Student: The target is an Rrf2 family protein from Lactococcus.

Target sequence: MPLSSRFTIALHILSLLGTKDKEKMTSQLMAASIGVNPVVVRKVLGHLKTADIITVKRGQGGASIAKTPENITYFDVYRAVEVVPKAGLFNFHNNPNPACVVGKNIHAILDDDLAHAQETFESFLKTKTIAQLLDKTNQYIQD

Starting nanobody: QVQLQESGGGLVQAGGSLRLSCAASGNTRKFYLMGWYRQAPGKEREFVAAINTYGNAQYADSVKGRFTISRDNAKNTVYLQMNSLKPEDTAVYYCASIIFDYWGQGTQVTVSS

Modelled complex:
Amino acid sequence: MPLSSRFTIALHILSLLGTKDKEKMTSQLMAASIGVNPVVVRKVLGHLKTADIITVKRGQGGASIAKTPENITYFDVYRAVEVVPKAGLFNFHNNPNPACVVGKNIHAILDDDLAHAQETFESFLKTKTIAQLLDKTNQYIQD
Amino acid sequence: QVQLQESGGGLVQAGGSLRLSCAASGNTRKFYLMGWYRQAPGKEREFVAAINTYGNAQYADSVKGRFTISRDNAKNTVYLQMNSLKPEDTAVYYCASIIFDYWGQGTQVTVSS
């Protein structure tokens, strides 16, 4: 599955962890904020931990963003929560008709364009950092 | 900049019901995730229930099926309907704006017998 709610849920989790009262930010409270089942939150937290985007402290129910959010991109988060490692935006159909000139050659026709689109998507995500996410979050709540 | 005022506490017999209210005023951006906590004498404050602005709720296991959290966004008020009360529910109940660490003064709930 391409870019999914797992990615936006992960960014929501990181926004919550970036508030000053992270001591109380259990998976239940995150689930209440996000509006999903706590099991989903725990799965996404596991992916973020495995990718070293967060750390988990024993005894306080506390997850924390890694110490350098300036160096964590939206692309790092996307890659961390992507269940299928090679999944991208595009699913190519599997059985183009080899008896048709277009069907026989459709990969040669489209692959470069789709690769370019995928690279543009990934390059954009690499320009956005978790520090920027947290800055936006804090500006929004300062109102 | 945020004020939370609880009401509705009191003395009730086991098996009874109470409805707590929390009137919130101030910066409405800080009311996104609201909840109830409780603290019995000599114990740490514990989570009871939380609700986001869209009505999605989460409950502590000890109160699931008995308590219901709800909110009226037009009135900036959060409610806790507490049914089938037990003596172990006896505590001071606090309304909270969870993310921003704002707390009310608390309302006493005492469940006898």

Tutor: Every structure and binding verdict here comes from computation rather than experiment.

Student: Numbering each chain sequentially, is the nanobody mutant Y59Q with D101S better, worse or a tie?

Tutor: Predicted better, so it becomes the working design. In CDR3, D101 sat against the target's like-charged D21. S101 instead hydrogen-bonds to target E23, and binder I99 gains a backbone bond with target K22. CDR2 position 59 keeps its backbone bond to target Q28. Relief of repulsion is plausible, though neither mutation is tested alone.

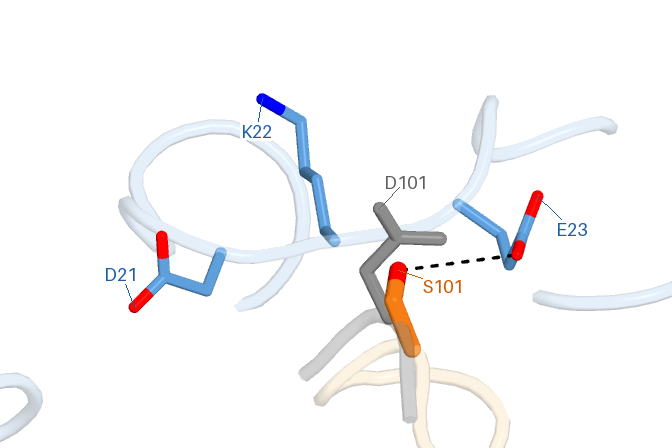
D101S near target D21, K22 and E23, with the old side chain gray, the new one orange and target residues blue. Throughout, dashed lines are the polar contacts of just the one model drawn; the description keeps to bonds found in a majority of the models.

Student: How do L33T and N52G alter recognition of the target?

Tutor: Predicted recognition worsens sharply, with no reliable placement for the nanobody. L33 in CDR1 and N52 in CDR2 both rested on the target's helical A32 and S33, with N52 hydrogen-bonding to their backbone. Threonine offers less nonpolar surface and glycine has no side chain, so either could be responsible.

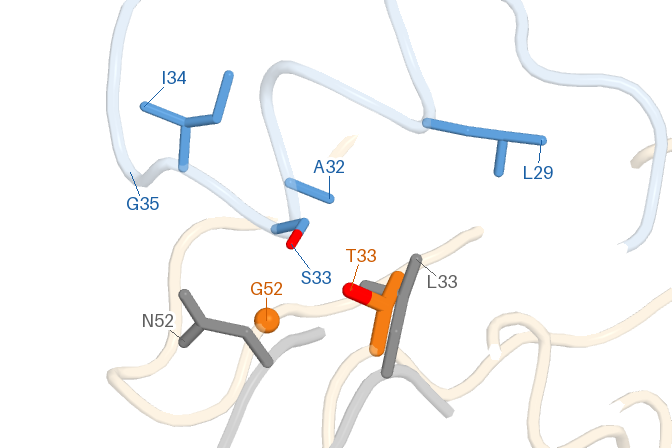
L33T and N52G near target A32 and S33.

Student: Does I99L weaken binding?

Tutor: No, the prediction is stronger binding, and we keep it. I99 touched target L16 and T19 and bonded to the K22 backbone; L99 lies against target L16 and M25. Framework R45 also gains a salt bridge to target E23. Leucine branches farther from the backbone, which may suit this hydrophobic patch.

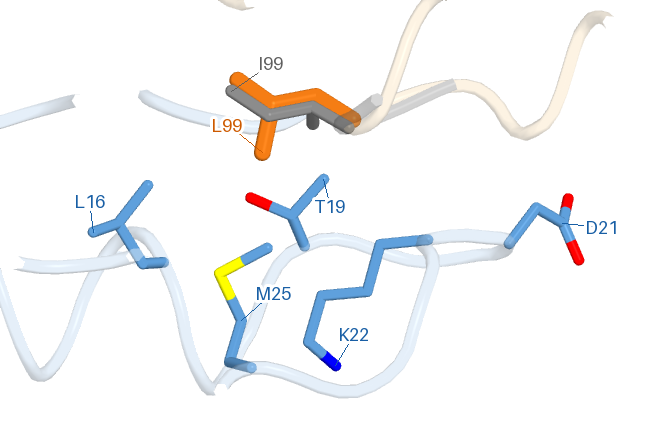
I99L among target L16, T19, K22 and M25.

Student: Better, worse or a tie for R29A with I98Y?

Tutor: Worse, as modelled. CDR1's R29 only grazed target Y140 and D143, and alanine makes no lasting contact. In CDR3, Y98 preserves isoleucine's contacts with target E23 and L29. Binder Y37 gains a hydrogen bond to E23, while binder N52 stops packing against target S33. These shifts don't clearly explain the decline.

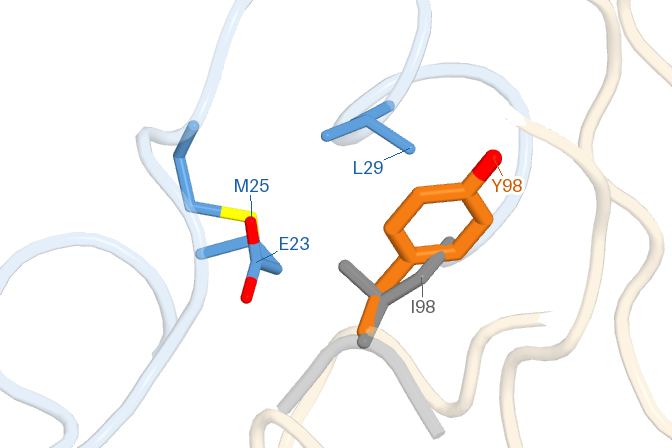
I98Y beside target E23, M25 and L29.

Student: What does S101R do to recognition?

Tutor: It is predicted to worsen. Arginine lies along target D21, K22 and E23, but serine's hydrogen bond to E23 disappears, as does binder R45's salt bridge. A positive charge looks attractive near two acidic residues, yet this one forms no salt bridge of its own.

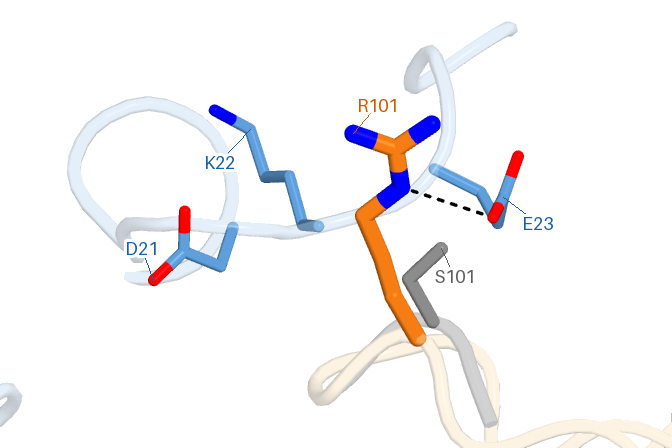
S101R beside target D21, K22 and E23.

Student: Is binding weaker with N52P?

Tutor: Yes, the expected loss is large. Proline still touches target A32 but cannot donate asparagine's hydrogen bonds to the A32 and S33 backbone. Binder L33 also loses target S33, N56 loses target G35, and R45's salt bridge goes. Asparagine appears to anchor this region, though proline may also distort the loop.

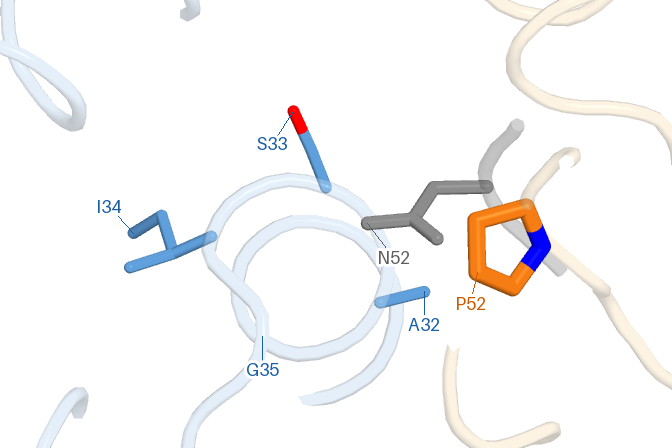
N52P near target A32, S33 and G35.

Student: How would you label I98D with L99W?

Tutor: Much worse in prediction, with no dependable binding arrangement. I98 had packed against target E23 and L29, and L99 against L16 and M25. Aspartate would bring negative charge near E23, and tryptophan may crowd leucine's spot, but their effects can't be separated.

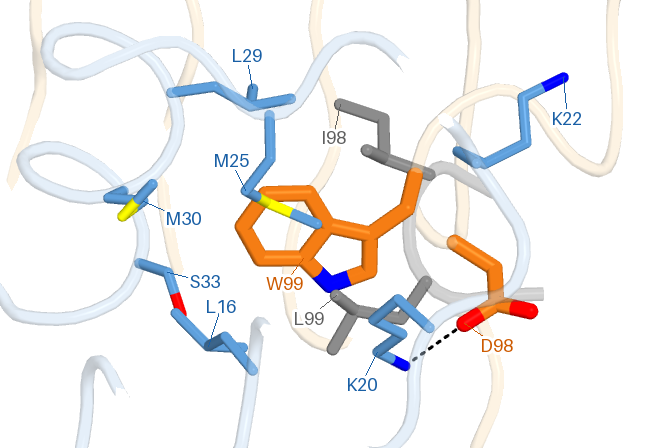
I98D and L99W near target L16, M25 and L29.

Student: How does recognition change with L33I and Q58L?

Tutor: Computed recognition falls steeply, leaving no trustworthy complex. Binder L33 contacted target A32 and S33, while Q58 in CDR2 covered target A31, A32 and P38. Both replacements are hydrophobic, so nonpolar character alone seems insufficient against this helix.

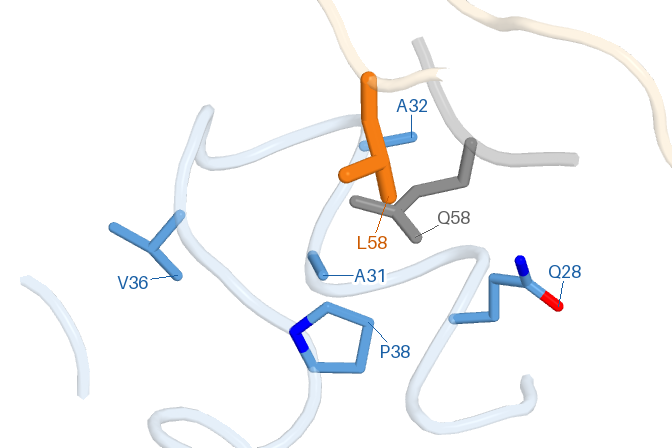
Q58L near target A31, A32 and P38.

Student: Do L99S and F100K weaken binding?

Tutor: Yes, they are predicted to weaken it greatly. Serine gives up leucine's packing on target L16 and M25, merely brushing M25 and the T19 to K22 loop. Next along CDR3, K100 keeps phenylalanine's contact with target I141 and adds a hydrogen bond to the target's K20 backbone. Binder N52 stops packing on target A32. Lost hydrophobic bulk at 99 may outweigh the new bond and scattered gains elsewhere.

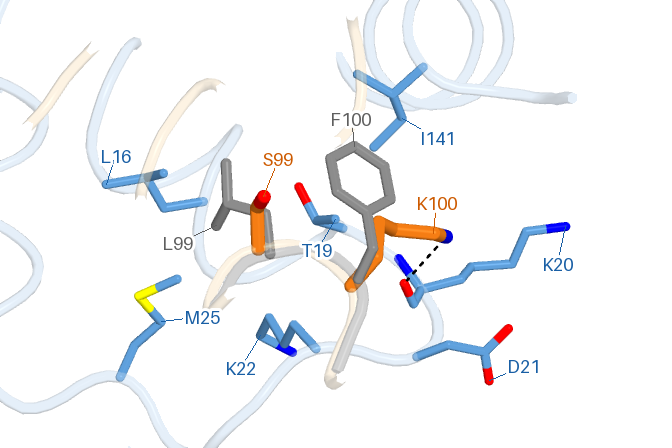
L99S and F100K near target L16, K20, M25 and I141.

Student: Is Q58A with S101R better, worse or level?

Tutor: Predicted far worse, and the nanobody has no convincing placement. S101R alone hurt less, which suggests that trimming Q58 adds damage by removing its cover over target A31, A32 and P38.

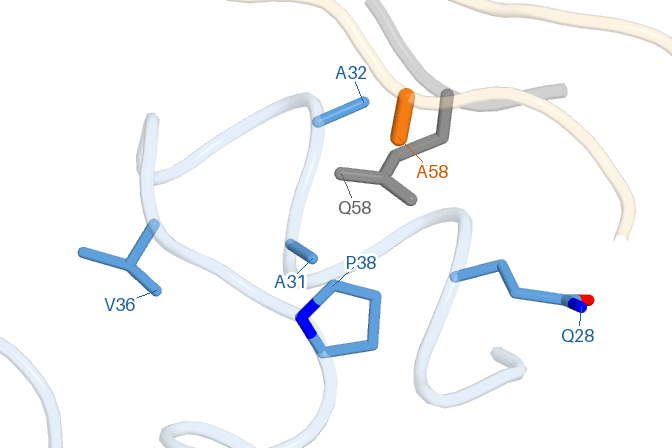
Q58A near target A31, A32 and P38.

Student: How do I98L and L99Y affect recognition?

Tutor: It worsens greatly in the model. L98 keeps the backbone bond and packing with target E23 but loses target L29. Y99 retains target L16 without M25, and binder R45's salt bridge breaks. Both replacements lose a hydrophobic partner, suggesting that shape matters here.

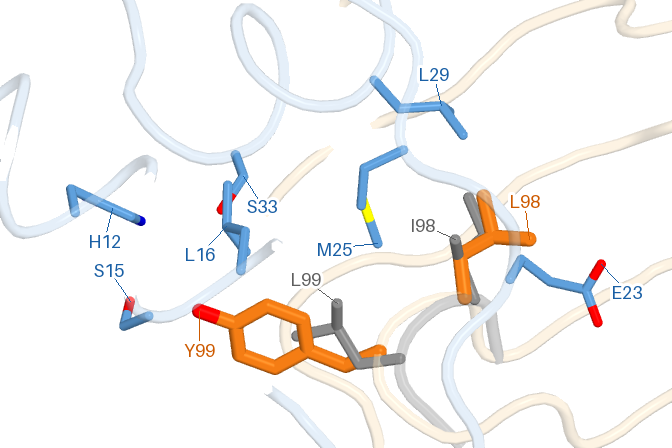
I98L and L99Y near target L16, E23, M25 and L29.

Student: Would L99H with S101E weaken binding?

Tutor: Yes, severely, by prediction. Histidine touches target L16, T19 and I141 but loses M25. Glutamate trades serine's bond to target E23 for a position beside like-charged D21, and binder I98 lets go of E23 too. Repulsion and a more polar residue at 99 could both contribute.

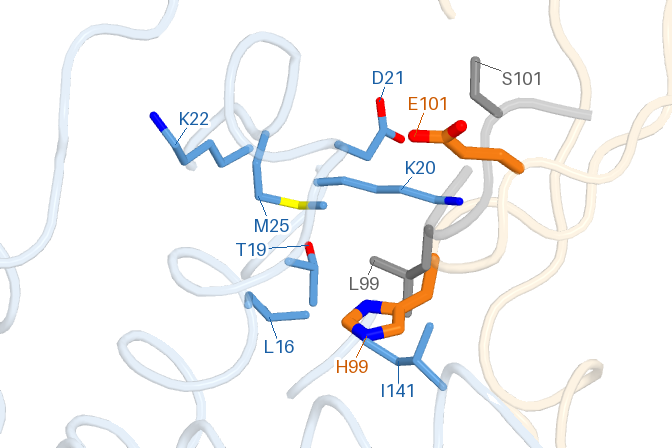
L99H and S101E near target L16, T19, D21, M25 and I141.

Student: Which label fits L33I with Q59N?

Tutor: Far worse is the prediction, without a credible bound position. Q59 bonded to target Q28 through its own backbone, which asparagine could also supply. That casts suspicion on disturbing L33's fit against target A32 and S33. Every mutant changing L33 fares badly, though each carries a second mutation.

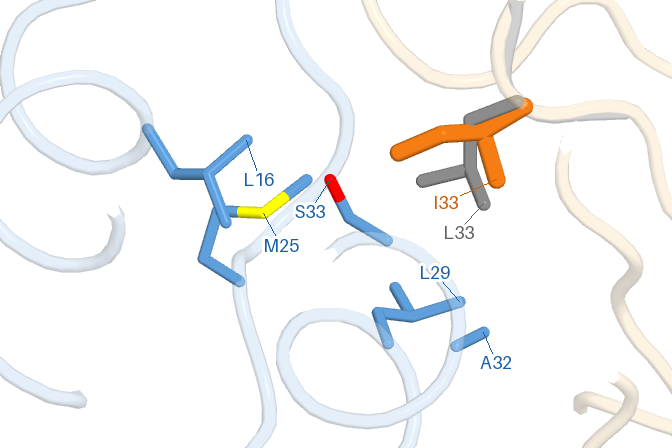
L33I near target A32 and S33.

Student: How does the reversion S101D alter recognition?

Tutor: Modelled recognition worsens. Aspartate forms a salt bridge with target K24, but target E23 loses its contacts with binder residues 101, I98 and R45. One new charge pair apparently cannot replace that network, which supports serine's part in the first improvement.

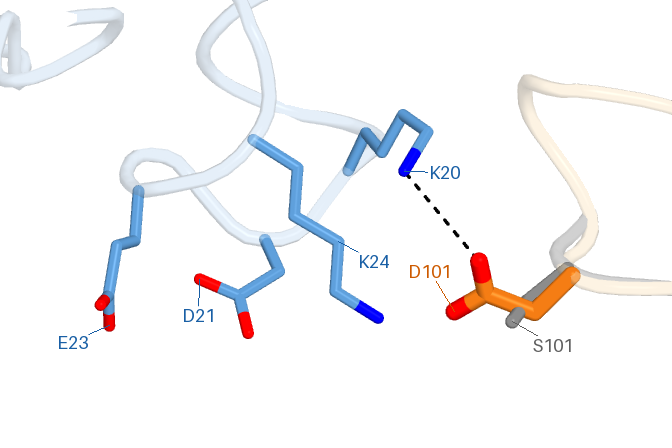
S101D near target D21, E23 and K24.

Student: Do F100L and S101A weaken binding?

Tutor: No, predicted binding looks about the same, and the working design stays. L100 only skims target D21 and I141, where phenylalanine packed on I141. A101 rests against target K22 in place of the E23 bond. Binder L99 shifts from target L16 and M25 to T19. The contacts don't explain the tie, but it suggests serine's bond is dispensable in this combination.

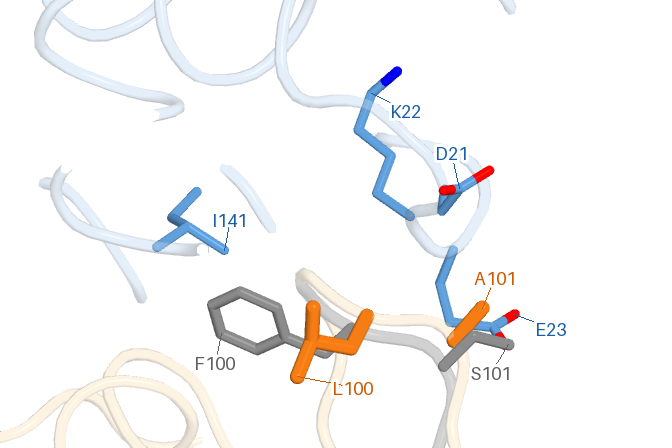
F100L and S101A near target K22, E23 and I141.

Student: Better, worse or a tie for K30L with F100R?

Tutor: Predicted better, and both are kept. In CDR1, K30 scarcely reached target I141, whereas L30 packs against I141 and D143. R100 retains I141, lies against target K20, and hydrogen-bonds to K20's backbone and to target N138. Binder Q1 and N27 gain bonds to target D143 and Q142, respectively. L99 moves from L16 and M25 to I141, and R45's salt bridge is lost. A broader grip on the target's C-terminal end probably compensates, though neither mutation can take sole credit.

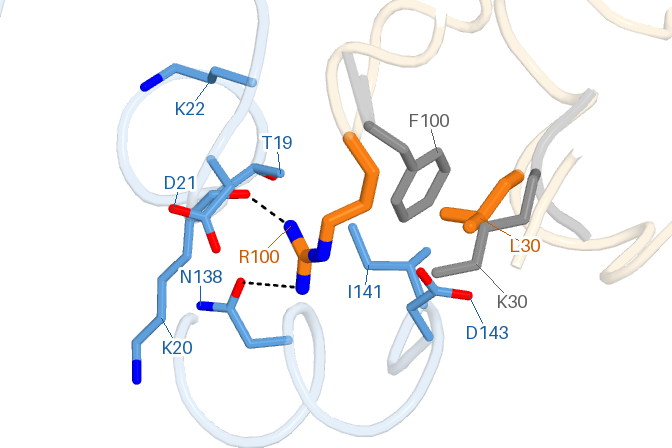
K30L and F100R near target K20, N138, I141 and D143.

Student: Which design comes out best overall?

Tutor: That one, carrying K30L, Y59Q, I99L, F100R and D101S. It is predicted to bind far better than the start, with a confidently modelled interface.

Final sequence: QVQLQESGGGLVQAGGSLRLSCAASGNTRLFYLMGWYRQAPGKEREFVAAINTYGNAQQADSVKGRFTISRDNAKNTVYLQMNSLKPEDTAVYYCASILRSYWGQGTQVTVSS

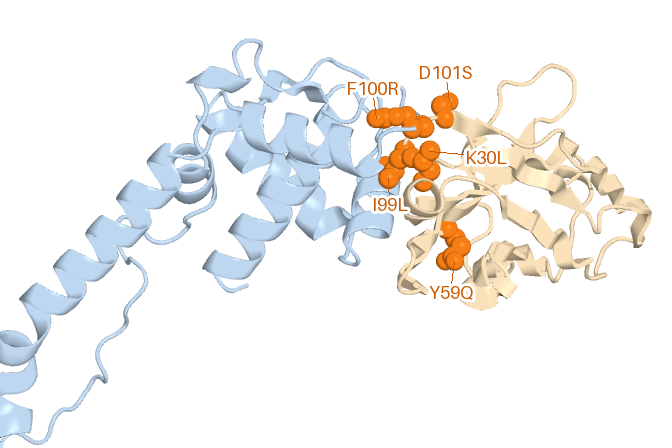
The final complex, with the target pale blue, the binder pale orange and side chains differing from the start as orange spheres.

Student: What does this target want from a binder?

Tutor: Against the target's stretch from Q28 to P38, the predictions favor binder L33 for packing, Q58 for coverage and N52 for hydrogen bonds to the backbone. In CDR3, they favor isoleucine at 98, against target E23 and L29, and leucine at 99, whose hydrophobic partners can vary. Position 101 does best small and uncharged, with serine able to bond to target E23. Around target I141, they favor nonpolar L30 together with R100, whose long side chain both packs and donates hydrogen bonds.

They argue against proline at 52 and against charge of either sign at 101. Mutants with aromatic or small polar residues at 99, or replacements at 33, 58 or 98, also fare poorly, although those warnings rest on paired mutations.